Student: The target is a DUF5329 domain-containing protein from Providencia: MIFLTIFVTTKALALSPEEKMRTEALLTELGKQQNLTFTRNGSGHSAPEAESHLRLKLGKTEKRLQTTEQFIDNVASKSSITGEEYQVTDAQGKVTSANQYLHDLLKNNVDKKPNNPFYPLPINEAPQ

The starting minibinder is: MKEEYKEEIKELRKIAKENGMDEDTVELMILELEDDAEENPRNFTKLIRAFYERIEREAARRR

Folding the sequences together gives this model.
């Protein structure tokens, strides 16, 4: 019987290299979205501004996160000051929570790129 | 960034710490406040007020 989940998942360490790559890829992908409005605390921001903001928050929180999903749920989805959920208005004008948008982006544009010609070999994550 | 903002943030940090807020949480809130103020200075006043309100709620909960 293996009870080793504690062994690998219970440490309060920074994101693993794999999870850090997932999180950074997510934020890079967010910043590429054309005509997206990221609304936080009542103010709209461009995709590059949203990326920049979330990278700052990642830097302050990554050593207490274990997965990209935790970053989305606990950090990127809402104001750390007010608790107000962030919103995304996409290029078609559809408004969704930032939480839902980022989970979909992770699933569809980061995790679902098995033949990404830009990053074909994430297996060896120590690039030099 | 304006000097008066820096002094107000310094006071905010002190008050939050005196009221027992977790230091990592306080620094994350300050980072967000500084980033928002750089892009939209009108947000600074609103977010400062929200920050003090959260400090008060946190202090009240601990009683």
């Amino acid at each position: 019987m293996i009870f080793l989940t504690i062994f690998v998942t219970t440490k309060a360490l920074a994101l693993s290299p794999e999870e850090k790559m997932r999180t950074e890829a997510l934020l890079t992908e967010l910043g590429k979205q054309q005509n997206l409005t990221f609304t936080r605390n009542g103010s709209g921001h461009s995709a590059p501004e949203a990326e920049s903001h979330l990278r700052l928050k990642l830097g302050k929180t990554e050593k207490r996160l274990q997965t990209t999903e935790q970053f989305i749920d606990n950090v990127a989805s809402k104001s750390s000051i007010t608790g107000e959920e962030y919103q995304v208005t996409d290029a078609q004008g559809k408004v969704t929570s930032a939480n839902q948008y980022l989970h979909d982006l992770l699933k569809n544009n980061v995790d679902k790129k098995p033949n990404n010609p830009f990053y074909p070999l994430p297996i060896n994550e120590a690039p030099q | 960034m304006k000097e008066e903002y820096k002094e107000e943030i310094k006071e905010l940090r002190k008050i939050a710490k005196e009221n027992g807020m977790d230091e990592d949480t306080v620094e994350l809130m300050i980072l967000e406040l500084e980033d928002d103020a750089e892009e939209n200075p009108r947000n600074f006043t609103k977010l400062i007020r929200a920050f003090y309100e959260r400090i008060e709620r946190e202090a009240a909960r601990r009683r």

Tutor: All structures and binding outcomes here are predictions, with no experiments behind them.

Student: Would you keep or drop a binder mutant with leucine 31 to glutamate and asparagine 43 to serine?

Tutor: Drop it; predicted binding suffers. On binder helix 2, Leu31 lies against target Leu56 and Lys60, while glutamate keeps only Lys60. On helix 3, the new serine loses a hydrogen bond to target Ser43. Either loss could matter.

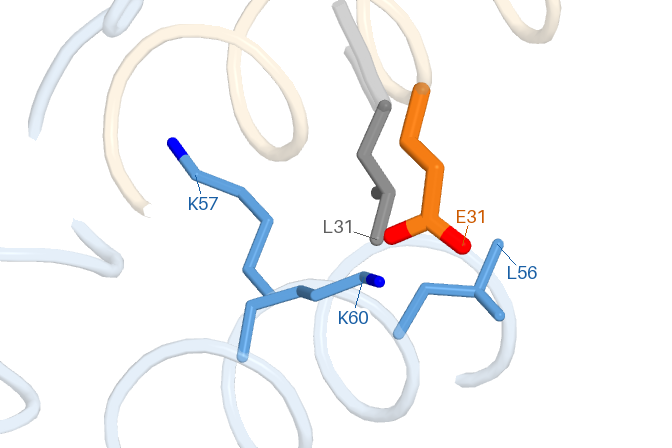
Leucine 31 to glutamate, old side chain gray and new orange, with target Leu56, Lys57 and Lys60 in blue. Here and below, any dashes link polar atoms that lie close in one sampled model; the text follows the consensus of the predictions, so the two can differ.

Student: Would leucine 28 to isoleucine with glutamate 39 to glycine outcompete the working design?

Tutor: Plausibly not; they are predicted to be evenly matched, so the starting design stays. Ile28 still covers target Lys57 and Thr61, trading Ser80 for Lys60. Gly39 gives up target His45 and Glu49, but binder Asp36 gains a hydrogen bond to His45, perhaps compensating.

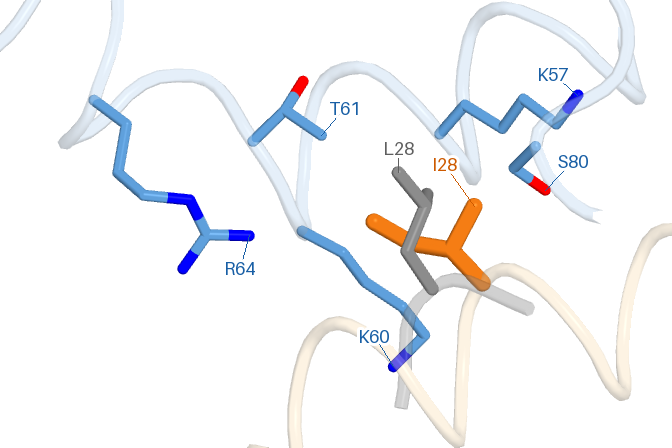
Leucine 28 to isoleucine, with target Lys57, Lys60, Thr61 and Ser80.

Student: Were the binder to carry methionine 29 to leucine and aspartate 35 to tryptophan, how would it fare?

Tutor: Worse, by prediction. Leu29 keeps methionine's contacts with target Ser80 and Ile81. Trp35 rests against target Arg40 and His53 but loses aspartate's salt bridge and hydrogen bond to them. That polar loss is the likelier cause, though it isn't isolated.

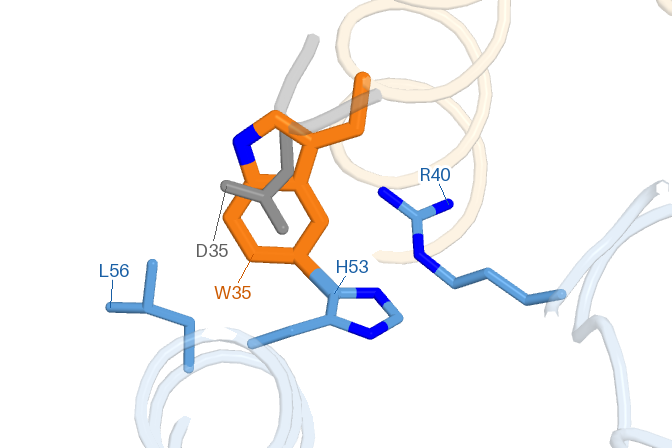
Aspartate 35 to tryptophan, with target Arg40, His53 and Leu56.

Student: I wonder how leucine 28 to tryptophan with glutamate 32 to threonine affects recognition.

Tutor: Predicted recognition suffers greatly. Binder Glu32 normally pairs with target Lys57 and hydrogen-bonds to Asn41, Ser79, Tyr86 and the Ser80 backbone. Threonine may be too short, or tryptophan too bulky, but this mutant cannot be placed reliably, so its contacts are unknown.

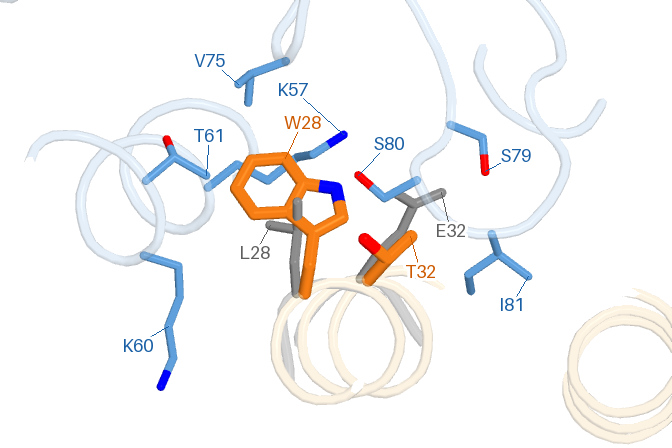
Glutamate 32 to threonine and leucine 28 to tryptophan, overlaid on the working design's pose, with target Lys57, Thr61, Ser79 and Ser80.

Student: Would it bind better or worse after leucine 28 to serine and aspartate 35 to glutamine?

Tutor: Worse, the predictions suggest. Ser28 exchanges leucine's packing against target Lys57, Thr61 and Ser80 for a hydrogen bond to Ser80. Gln35 still bonds to target His53 but, being neutral, forfeits the Arg40 salt bridge.

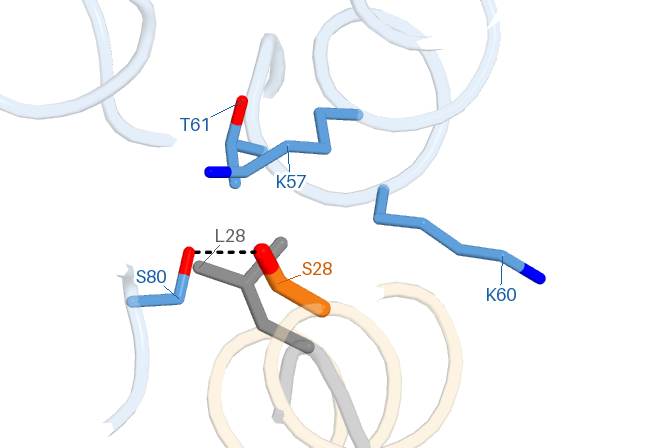
Leucine 28 to serine, with target Lys57, Thr61 and Ser80.

Student: Would you keep leucine 28 to serine paired with glutamate 39 to asparagine?

Tutor: Either way; predicted binding doesn't shift, and the working design stays. Ser28 again bonds to target Ser80, while Asn39 leaves target His45 and Glu49. Since serine is tolerated here, suspicion in the previous mutant falls on losing binder Asp35.

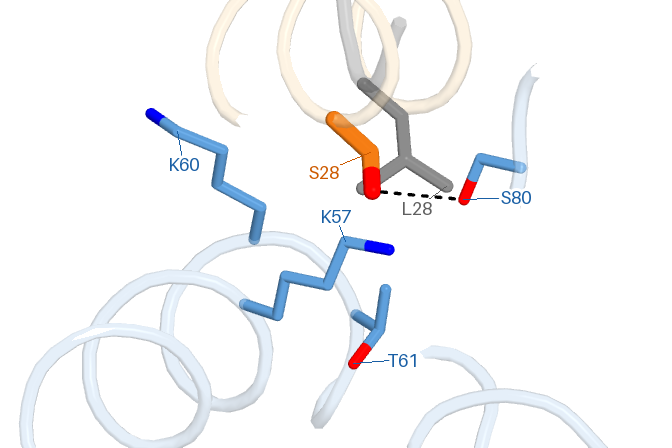
Leucine 28 to serine in this mutant, with target Lys57, Lys60, Thr61 and Ser80.

Student: Would arginine 54 to glutamate outcompete the working design?

Tutor: Plausibly not; they look level in the predictions. Arg54, on helix 3, hydrogen-bonds to the backbone of target Ser80, while glutamate makes no lasting contact. That bond seems dispensable, but the mutation isn't adopted.

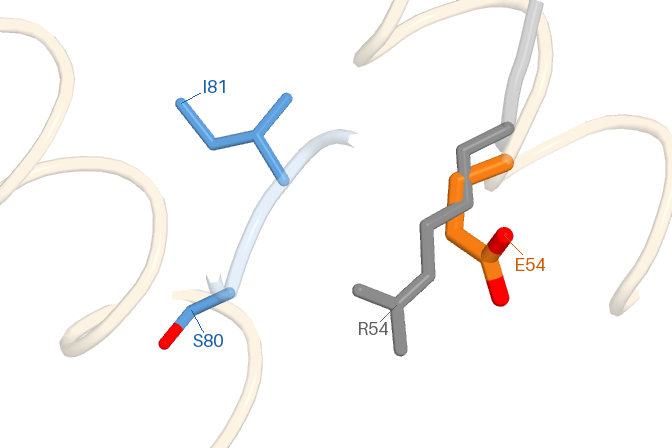
Arginine 54 to glutamate, with target Ser80 and Ile81.

Student: How would the binder fare with leucine 47 to asparagine and arginine 54 to tryptophan?

Tutor: It is expected to fare worse. Leu47, on helix 3, touches target Asn41 and Ile81; asparagine retains only Ile81. Trp54 loses the backbone bond, but that was tolerated before, so I suspect the polar residue at 47.

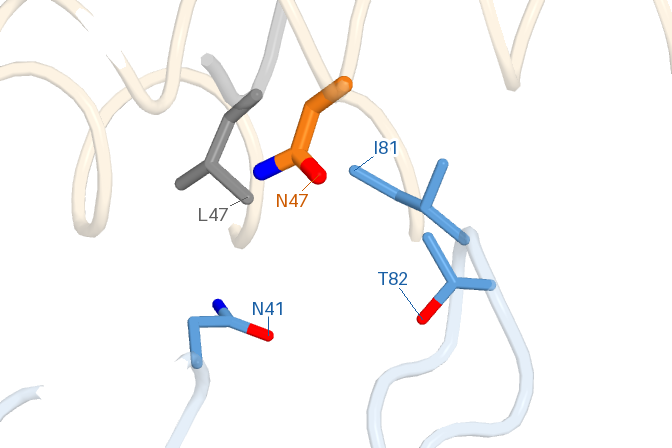
Leucine 47 to asparagine, with target Asn41, Ile81 and Thr82.

Student: Could you help me understand how glutamate 32 to glutamine affects recognition?

Tutor: Predicted recognition suffers greatly. Gln32 hydrogen-bonds to target Lys57 and Tyr86, but the salt bridge goes, along with the bonds to target Asn41, Ser79 and Ser80. The side chains are nearly the same size, so this single mutation points to the charged carboxylate as what holds the network together.

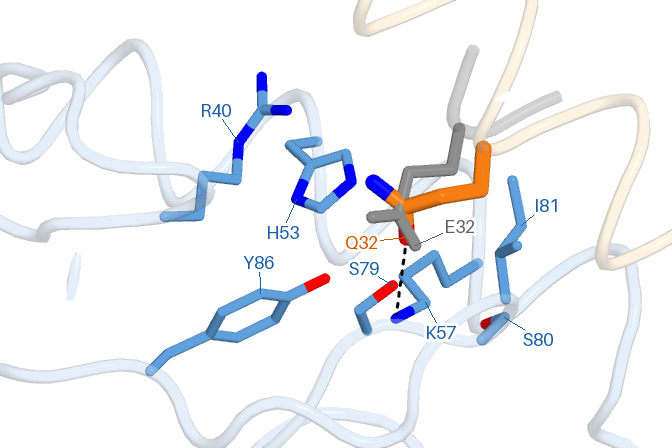
Glutamate 32 to glutamine, with target Lys57, Ser79, Ser80 and Tyr86.

Student: Is binding better or worse after glutamate 39 to glutamine and arginine 54 to lysine?

Tutor: Better, as modelled, and this becomes the working design. Gln39 keeps the hydrogen bond to target His45, adds one to Arg40, and removes a negative charge near Glu49. Lys54 preserves the bond to target Ser80. Relieving repulsion while holding His45 may help, as glycine and asparagine lost that contact, but neither mutation is tested alone.

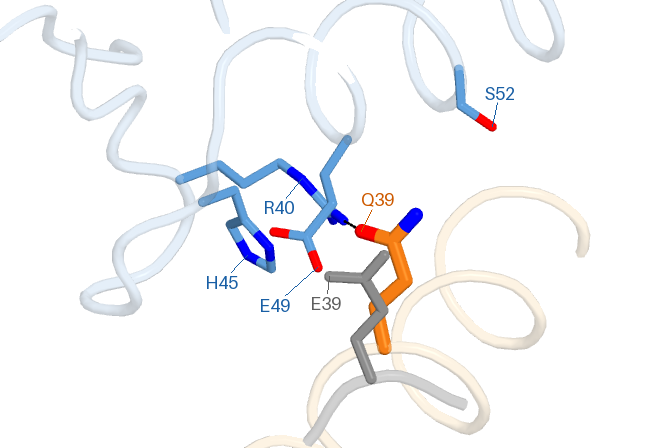
Glutamate 39 to glutamine, with target Arg40, His45 and Glu49.

Student: Would you keep or drop asparagine 40 to leucine with leucine 47 to serine?

Tutor: Drop it; predicted binding falls sharply. In the binder's loop, Leu40 still touches target Ser43 but loses asparagine's hydrogen bond. The small Ser47 leaves target Asn41 and only grazes Ile81. Both losses may contribute.

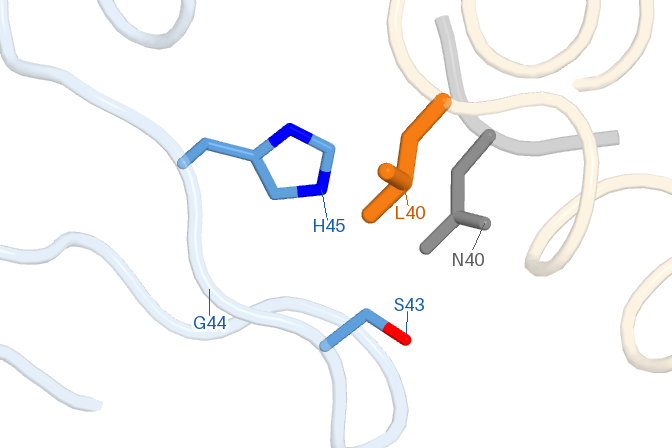
Asparagine 40 to leucine, with target Ser43, Gly44 and His45.

Student: Would glutamate 27 to serine outcompete the working design?

Tutor: Plausibly not; predicted binding is similar, so Glu27 stays. Either side chain on helix 2 only brushes target Lys60, so there seems little to lose.

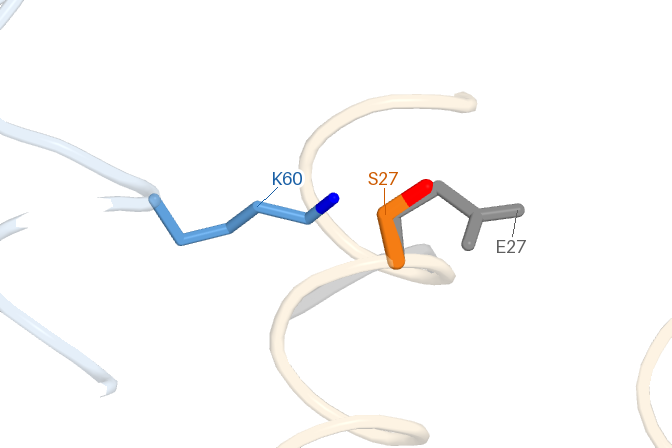
Glutamate 27 to serine, with target Lys60.

Student: Were the binder to carry aspartate 24 to alanine, how would it fare?

Tutor: On par, by prediction, so Asp24 stays. Alanine loses a salt bridge to target Arg64, suggesting that this pairing near the start of helix 2 contributes little.

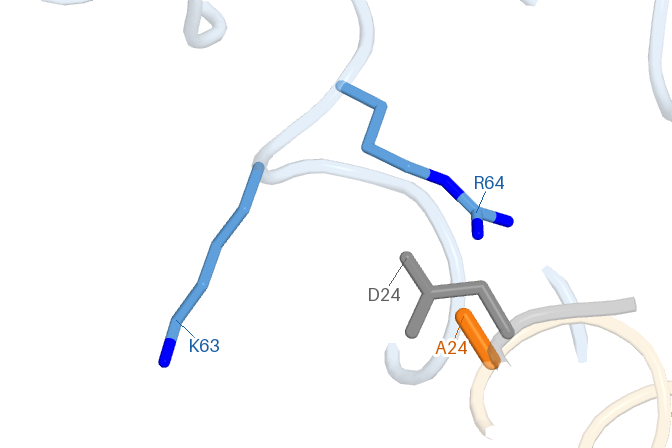
Aspartate 24 to alanine, with target Lys63 and Arg64.

Student: I wonder what leucine 31 to alanine does to recognition.

Tutor: Predicted recognition improves, and Ala31 joins the working design. It touches target Leu56 and Lys60 just as leucine does, so the contacts don't explain the gain. Perhaps a smaller nonpolar group fits more easily against that target helix.

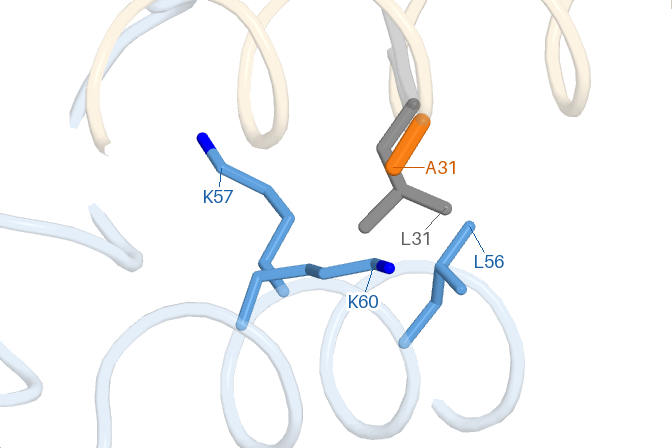
Leucine 31 to alanine, with target Leu56, Lys57 and Lys60.

Student: Would it bind better or worse after asparagine 40 to aspartate and asparagine 43 to leucine?

Tutor: Better, in the predictions, so both carry forward. Asp40 keeps the hydrogen bond to target Ser43 and also nestles against it. Leu43 trades its own bond to that serine for packing against target Asn41, while binder Leu47 shifts from Asn41 to target Ile81. Binder Gln39 loses its bond to target Arg40. The credit can't be divided between the mutations.

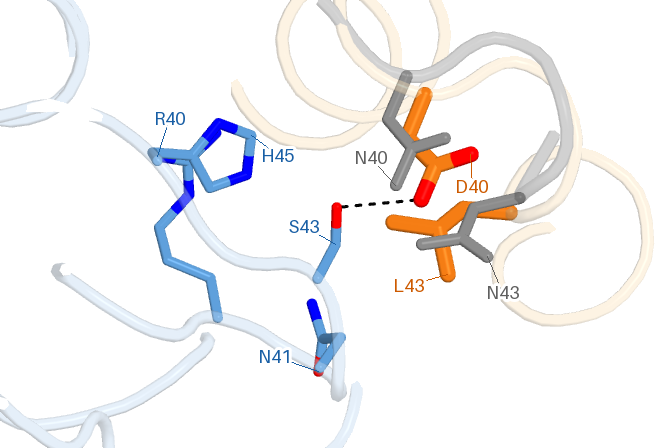
Asparagine 43 to leucine and asparagine 40 to aspartate, with target Arg40, Asn41, Ser43 and His45.

Student: Would you keep lysine 14 to arginine with aspartate 36 to glutamate?

Tutor: Either way; predicted binding holds steady, and neither is adopted. Position 14, on helix 1, has no stable target contact before or after. The longer Glu36 preserves the salt bridge to target Arg40 and hydrogen bond to Asn41, so either acid seems to serve.

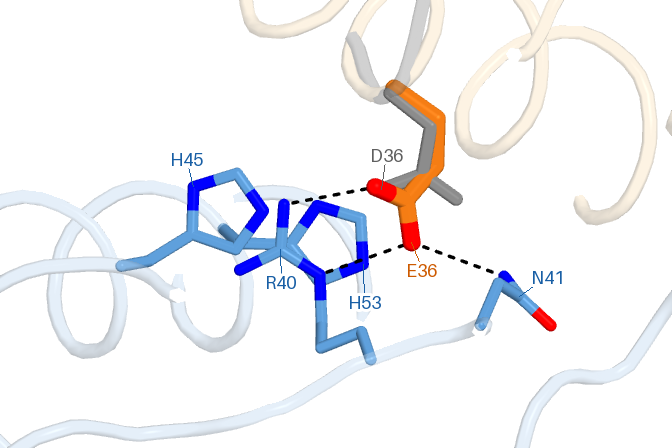
Aspartate 36 to glutamate, with target Arg40, Asn41 and His53.

Student: Would leucine 47 to aspartate with phenylalanine 51 to tyrosine outcompete the working design?

Tutor: No, it is predicted to lose badly. Asp47 gains a hydrogen bond to target Asn41 but puts a charge against nonpolar Ile81, which either ring at binder position 51 merely skims. Shielding that charge from water is probably costly, consistent with the other polar replacements at 47, though each came with a second mutation.

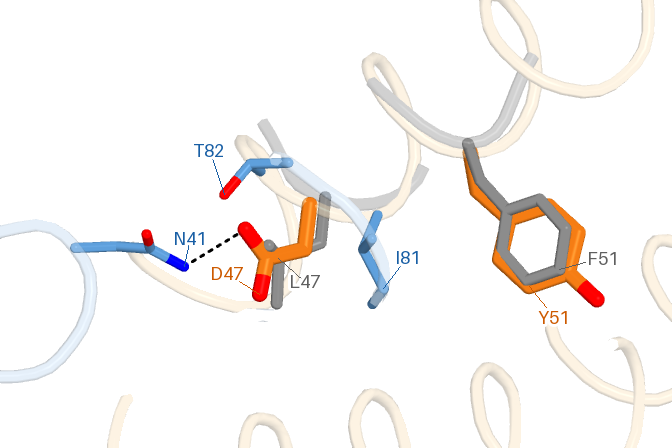
Leucine 47 to aspartate and phenylalanine 51 to tyrosine, with target Asn41, Ile81 and Thr82.

Student: How would the binder fare with leucine 28 to glutamate and methionine 29 to tyrosine?

Tutor: Worse, as computed. Glu28 gains a salt bridge to target Arg64 but leaves Lys57, while Tyr29 stays against target Ser80 and Ile81. Binder Glu32 loses its packing against target Lys57 and its bond to Tyr86, so disturbing that network may outweigh the new pairing.

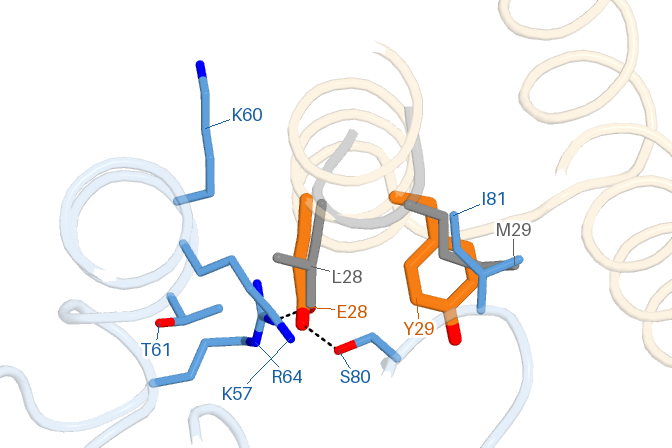
Leucine 28 to glutamate and methionine 29 to tyrosine, with target Lys57, Arg64, Ser80 and Ile81.

Student: Could you explain how aspartate 40 to leucine with leucine 43 to tryptophan affects recognition?

Tutor: Predicted recognition suffers greatly. Leu40 touches target Ser43 and His45 without aspartate's hydrogen bond, and bulky Trp43 hardly meets target Asn41. Binder Lys46 also loses its salt bridge to target Glu84, and Leu47 leaves target Ile81, suggesting that helix 3 sits less well.

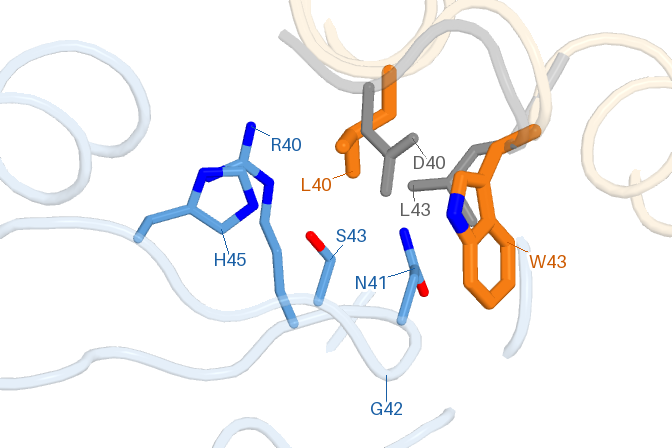
Aspartate 40 to leucine and leucine 43 to tryptophan, with target Asn41, Ser43 and His45.

Student: Which design comes out best overall?

Tutor: The one combining leucine 31 to alanine, glutamate 39 to glutamine, asparagine 40 to aspartate, asparagine 43 to leucine and arginine 54 to lysine. It is predicted to bind far better than the start, with a confidently modelled interface.

Its sequence is: MKEEYKEEIKELRKIAKENGMDEDTVELMIAELEDDAEQDPRLFTKLIRAFYEKIEREAARRR

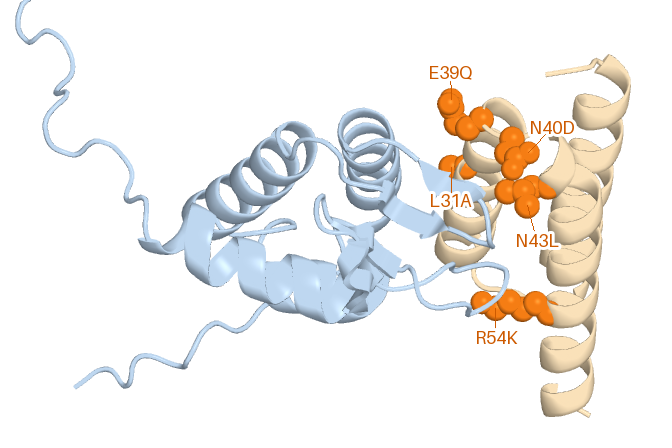
The final complex, target pale blue and binder pale orange, with side chains that differ from the start as orange spheres.

Student: So what does this target want from a binder?

Tutor: The predictions favor an acidic face on helix 2. Glu32 has the clearest support, engaging target Lys57, Ser79, Ser80 and Tyr86, while Asp35 and either acid at 36 pair with target Arg40. They also favor nonpolar side chains nearby: a small Ala31 against target Leu56 and Lys60, and Leu47 against target Ile81, which binder Met29 also covers. Paired mutations point to neutral Gln39 beside target His45, a hydrogen-bonding residue at 40 for target Ser43, and Leu43 against target Asn41. Binder positions 24, 27 and 54 look forgiving.

Above all, the predictions argue against neutralizing binder Glu32. Less directly, they warn against losing the acid at 35, making 47 polar, putting leucine at 40, or placing tryptophan at 43.